The target is a DUF1264 domain-containing protein from Sordariomyceta.

Target sequence: MSPRAYLSLPEFADDEVRQCLLYDSAEKNARLIGIEYMVSPRIYESLPAEERKLWHSHVFEVKSGMLVMPNALPVPAAAWELAEKREMEQVIELYGKVYHLWQTDRGDKVPLGGPKLMTSFTADGQLDFDLVAERDKRFGTDHQLKKASRKDIPSPRVHPDADMAWSP

Starting minibinder: MSDDDDQRETYTKMRVIVTKLGPGTYRFRMFQGSQRIRDVVVDDDDDDDDDEVTVDAYFLSFH

All structures and binding outcomes here are computed predictions, not assay results.

In the modelling, p.Phe28Tyr + p.Asp46Glu appears to be neutral. Binder Phe28, on the second strand, lies against the target's helical Ala79, Trp80 and Ala83, whereas tyrosine keeps Ala79 and trades the others for Val75. In a binder loop, Glu46 only grazes the target's Pro76, which aspartate contacts. Neither mutation is kept.

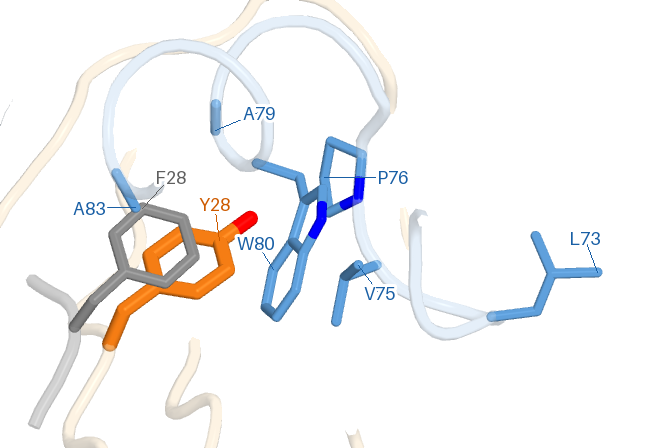
The p.Phe28Tyr site with target Val75, Ala79, Trp80 and Ala83, showing the old side chain in gray, the new one in orange and target residues in blue. Only one of the repeated predictions is pictured each time, with dashes for its possible hydrogen bonds; the text follows the consensus of the predictions, so the two can differ.

Predicted binding, given p.Gln7Val, stays level. Gln7, in the binder's N-terminal loop, touches target Phe121, Leu127 and Leu131 and hydrogen-bonds to the backbone of Gln126 and Asp128. Valine retains only Phe121, so those hydrogen bonds seem dispensable, or are offset by new contacts from binder Met1 and Arg8.

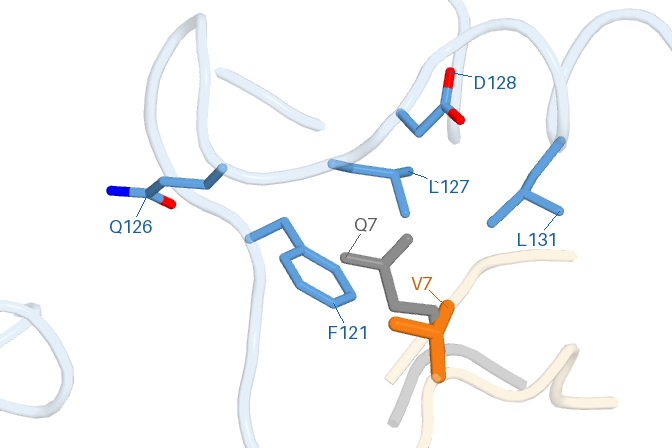
The p.Gln7Val site with target Phe121, Gln126, Leu127, Asp128 and Leu131.

Under p.Asp44Ile + p.His63Tyr, the modelled interface becomes neither stronger nor weaker. Isoleucine at binder loop position 44 meets the same target residues as aspartate, Ala78 and Ala79. At the binder's C-terminus, tyrosine stays against target Leu22, Val98, Met118 and Ser120, swaps Thr119 for His56 and hydrogen-bonds to Glu36. The pair is not carried forward.

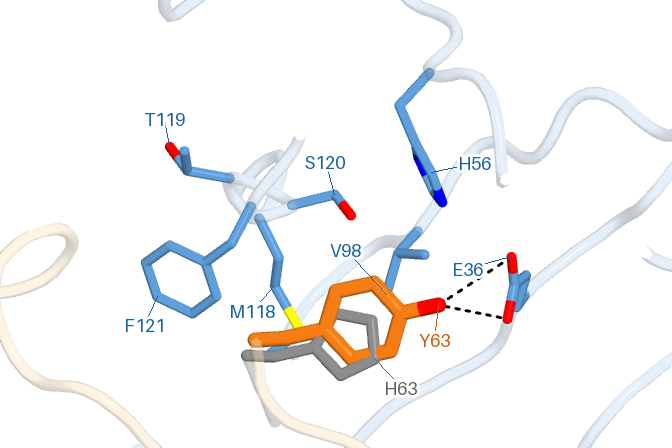
The p.His63Tyr site with target Glu36, His56, Val98, Met118 and Ser120.

The mutation p.Asp56Phe leaves predicted binding unchanged. On the binder's fourth strand, aspartate just brushes target Ala72 and phenylalanine just brushes Leu73, so the ring apparently has little surface to bury itself against.

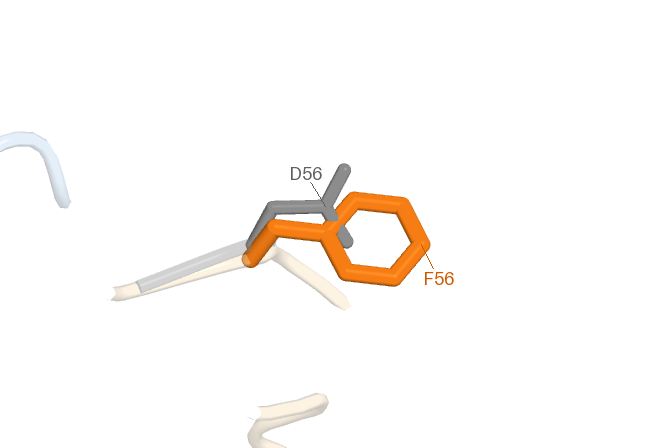
The p.Asp56Phe site, with no target residue close enough to draw.

For p.Asp48Met, the predicted outcome is a large gain of affinity. Asp48, in the binder's acidic loop, has no lasting contact with the target, while methionine reaches Pro76. A flexible nonpolar side chain suits a proline ring, which probably contributes to the gain. Elsewhere, binder Met30 picks up target Ala83, and binder Arg38 and Leu60 gain hydrogen bonds to target Arg86 and Arg135, respectively. This variant becomes the parent sequence.

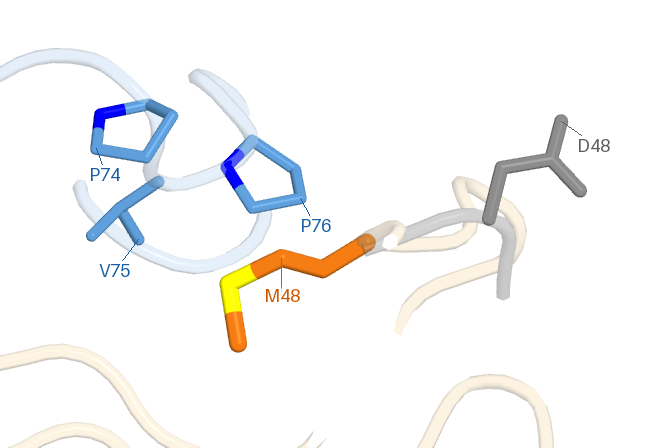
The p.Asp48Met site with target Pro74, Val75 and Pro76.

Introducing p.Tyr11Leu into the binder is expected to leave binding as is. This first-strand residue pairs its backbone with target Tyr23. Leucine preserves that pairing and the contacts with target Ser25, Ala26 and Phe139, while losing the packing against Tyr23 and Asp24. The aromatic ring therefore seems optional.

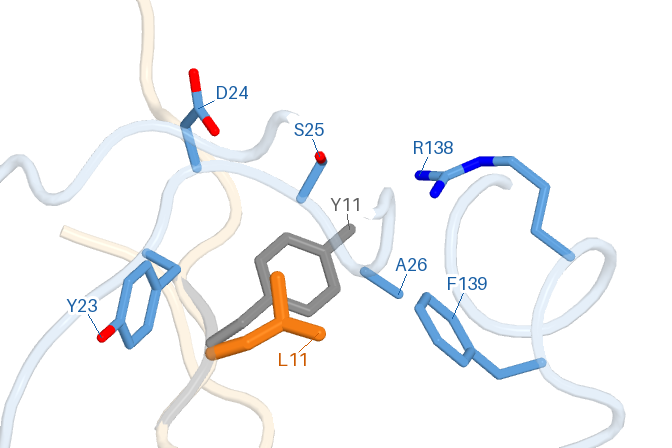
The p.Tyr11Leu site with target Tyr23, Asp24, Ser25, Ala26 and Phe139.

According to the prediction, p.Asp47Tyr appears neutral. Although this binder loop position is next to Met48, both aspartate and tyrosine only skim the target's Pro76. Removing a charge from this loop is evidently not enough in itself.

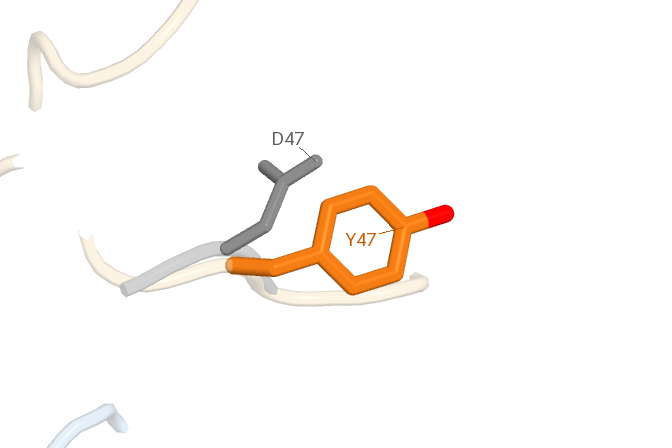
The p.Asp47Tyr site, with no target residue close enough to draw.

With p.Asp5Lys, computed binding holds steady. Asp5, in the binder's N-terminal loop, sits near the like-charged target Asp105, and lysine instead touches Thr119 and Trp166. Relieving that repulsion brings no clear benefit, perhaps because a chain end can move away from it anyway.

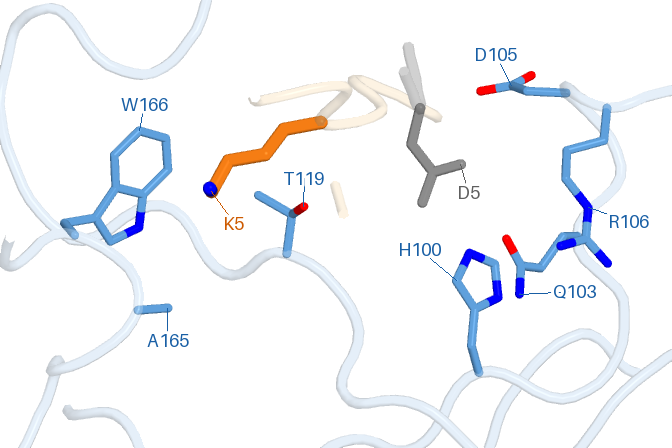
The p.Asp5Lys site with target Asp105, Thr119 and Trp166.

Under p.Val55Ala, the interface is predicted to become weaker. Val55, on the binder's fourth strand, nestles against target Ala72 and Trp80, whereas alanine reaches only Leu73. Binder Phe28 and Met30 also lose target Val75 and Ala83, respectively. The likely cause is that a lone methyl group underfills this hydrophobic patch. Valine stays.

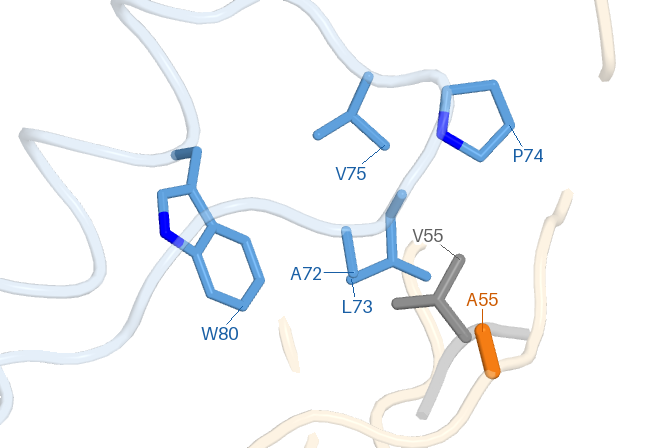
The p.Val55Ala site with target Ala72, Leu73 and Trp80.

The pair p.Gln32His + p.Gln35Arg leaves modelled binding unchanged. On the binder's second strand, histidine settles against target Cys20, which glutamine only grazes. On the third, arginine gives up the hydrogen bonds from Gln35 to the backbone of target Asp14 and Val17. These effects may cancel, or both may be small.

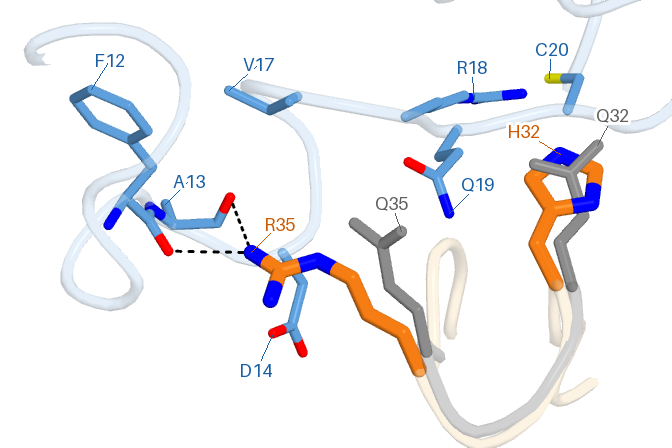
The p.Gln32His and p.Gln35Arg sites with target Asp14, Val17, Arg18, Gln19 and Cys20.

For p.Tyr58Phe, the prediction is no change in affinity. Either ring on the binder's fourth strand rests against target Ala26, but only tyrosine hydrogen-bonds to its backbone. That bond seems to add little, possibly because water is an equally good partner for the hydroxyl.

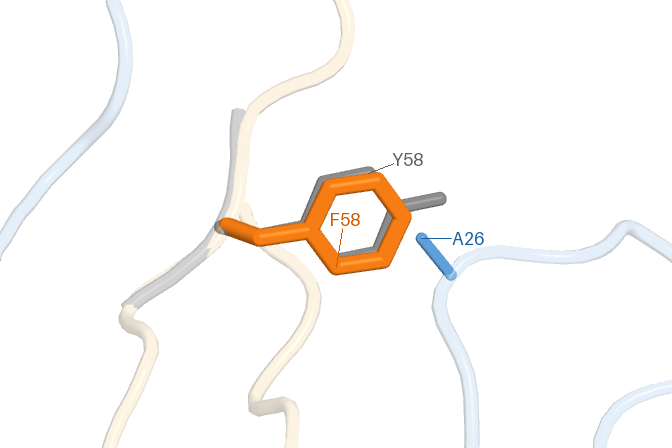
The p.Tyr58Phe site with target Ala26.

Putting p.Ser2Asp + p.Thr10Ile into the binder leaves predicted binding where it is. Binder Ser2 has a fleeting contact with target Lys116, and aspartate forms no steady one despite the opposite charge. On the first strand, isoleucine meets target Leu22 just as threonine does, reaching no new partner.

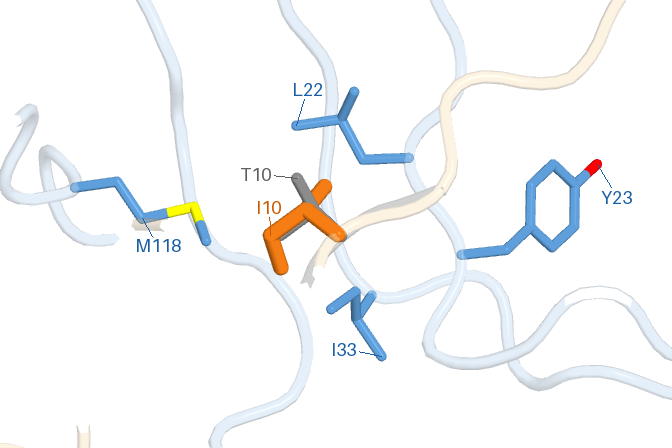
The p.Thr10Ile site with target Leu22, Tyr23, Ile33 and Met118.

In the modelling, p.Gln7Arg + p.Val16His appears to compromise binding. Binder Arg7 loses the glutamine's hydrogen bonds and packing, merely brushing target Leu131. His16, on the first strand, still touches target Trp80 but brings a polar ring into a nonpolar patch. Binder Met14 and Met30 both lose target Met69, and binder Arg8 loses its salt bridge to target Asp105. Since valine at position 7 drops the same hydrogen bonds without a penalty, their loss alone is an unlikely explanation. Either mutation could be responsible, and neither is kept.

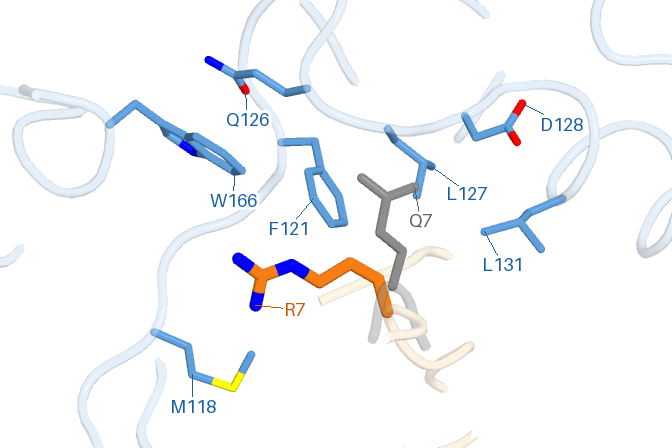
The p.Gln7Arg site with target Phe121, Gln126, Leu127, Asp128 and Leu131.

Predicted binding, given p.Arg38Leu, rises. Arg38, on the binder's third strand, forms a salt bridge with target Glu87 and hydrogen bonds to Gln90 and the Arg86 backbone, but it also sits close to the positive charge of Arg86. Leucine gives up the polar bonds and still lies against Glu87 and Gln90. Plausibly, shedding the repulsion and the cost of desolvating a charge outweighs those bonds. Leu38 joins Met48 in the parent sequence.

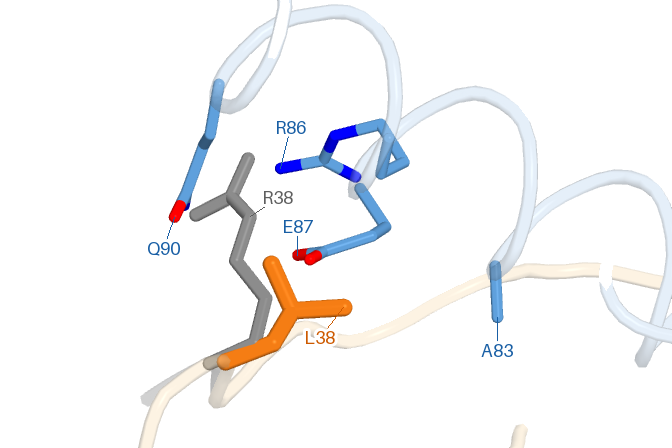
The p.Arg38Leu site with target Ala83, Arg86, Glu87 and Gln90.

Under p.Arg29Leu, the computed interface is no stronger or weaker. Neither residue at this second-strand position of the binder keeps contact with the target, so the same swap here has nothing obvious to act on.

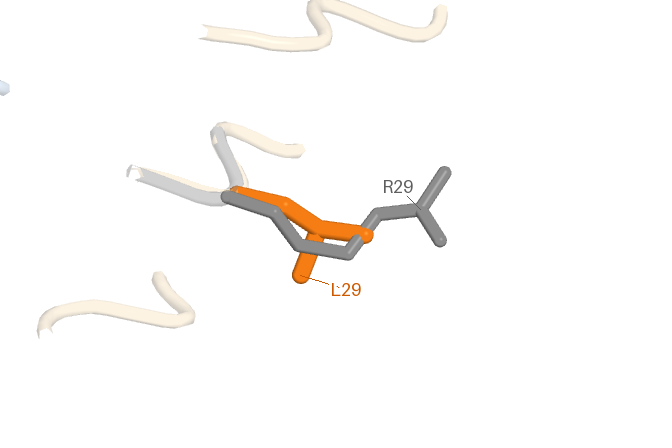
The p.Arg29Leu site, with no target residue close enough to draw.

The mutation p.Val41Glu leaves expected binding unchanged. This third-strand binder residue hydrogen-bonds to target Arg86 through its backbone, which glutamate does equally well. The new carboxylate forms no salt bridge.

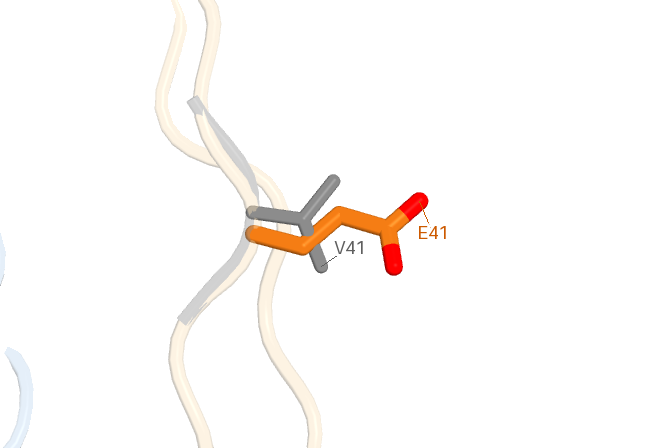
The p.Val41Glu site, with no target residue close enough to draw.

For p.Ser34Asp + p.Asp44Val, the predicted outcome is a gain of affinity. Binder loop position 34 stays clear of the target with either residue. Val44 keeps the aspartate's contacts with target Ala78 and Ala79 and adds Leu82. A nonpolar residue suits that helix face, but the earlier variant containing Ile44 is neutral, and neither mutation is tested alone, so the credit stays with the pair. Both enter the parent sequence.

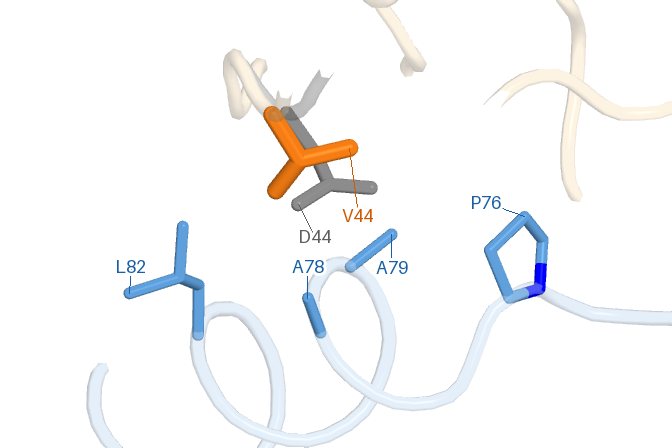
The p.Asp44Val site with target Pro76, Ala78, Ala79 and Leu82.

Adding p.Thr12Val to the binder is predicted to leave binding as is. On the first strand, valine keeps the threonine's contact with target Cys20 and adds Leu22, while binder Val44 loses target Leu82. The two similarly shaped residues seem interchangeable, and threonine stays.

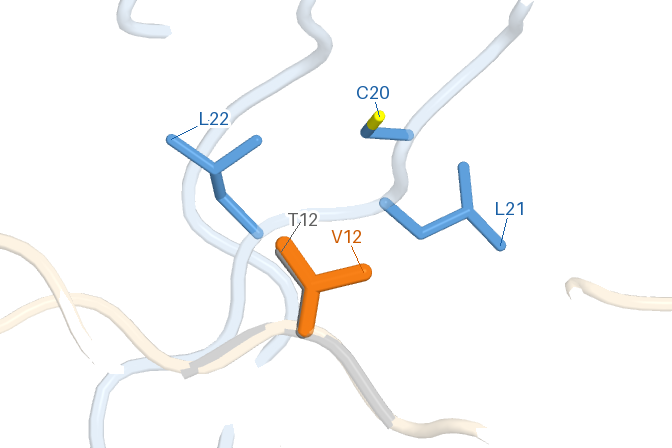
The p.Thr12Val site with target Cys20, Leu21 and Leu22.

The best design overall carries p.Ser34Asp + p.Arg38Leu + p.Asp44Val + p.Asp48Met. It is predicted to bind far better than the starting design, with a confidently modelled interface.

Final sequence: MSDDDDQRETYTKMRVIVTKLGPGTYRFRMFQGDQRILDVVVDVDDDMDDDEVTVDAYFLSFH

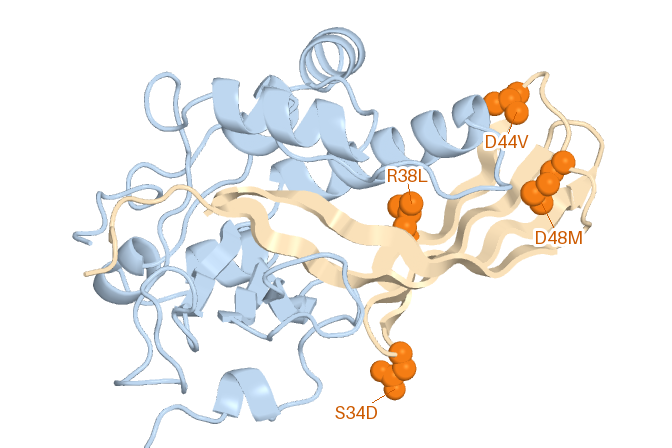
The whole final complex, with the target in pale blue, the binder in pale orange and side chains that differ from the start as orange spheres.

For this target, the predictions favor nonpolar coverage of the loop and helix running from Ala72 to Gln90. On the binder, that means methionine at 48 against target Pro76, leucine at 38 beside target Glu87 and Gln90, and valine rather than alanine at 55 against target Trp80. Binder Val16, Phe28 and Met30 line the same region, and Val44 is favored in combination with Asp34.

The rest of the modelled interface rests on backbone pairing of binder positions 11 and 60 with target Tyr23 and Val68, and on bulky hydrophobic residues near the binder's C-terminus. Binder Phe59 meets target Leu67, Met69 and Met88, and binder Phe62 meets target Met66, Phe121 and Leu127. Positions 59, 60 and 62 are never varied, so their importance is inferred from contacts alone.

The predictions argue against shrinking binder Val55, placing arginine at 38 beside the target's Arg86, and combining Arg7 with His16. They show no benefit from hydrophobic residues at binder positions 29, 47 or 56, which hardly reach the target, and favor putting them where the side chain can lie against its surface.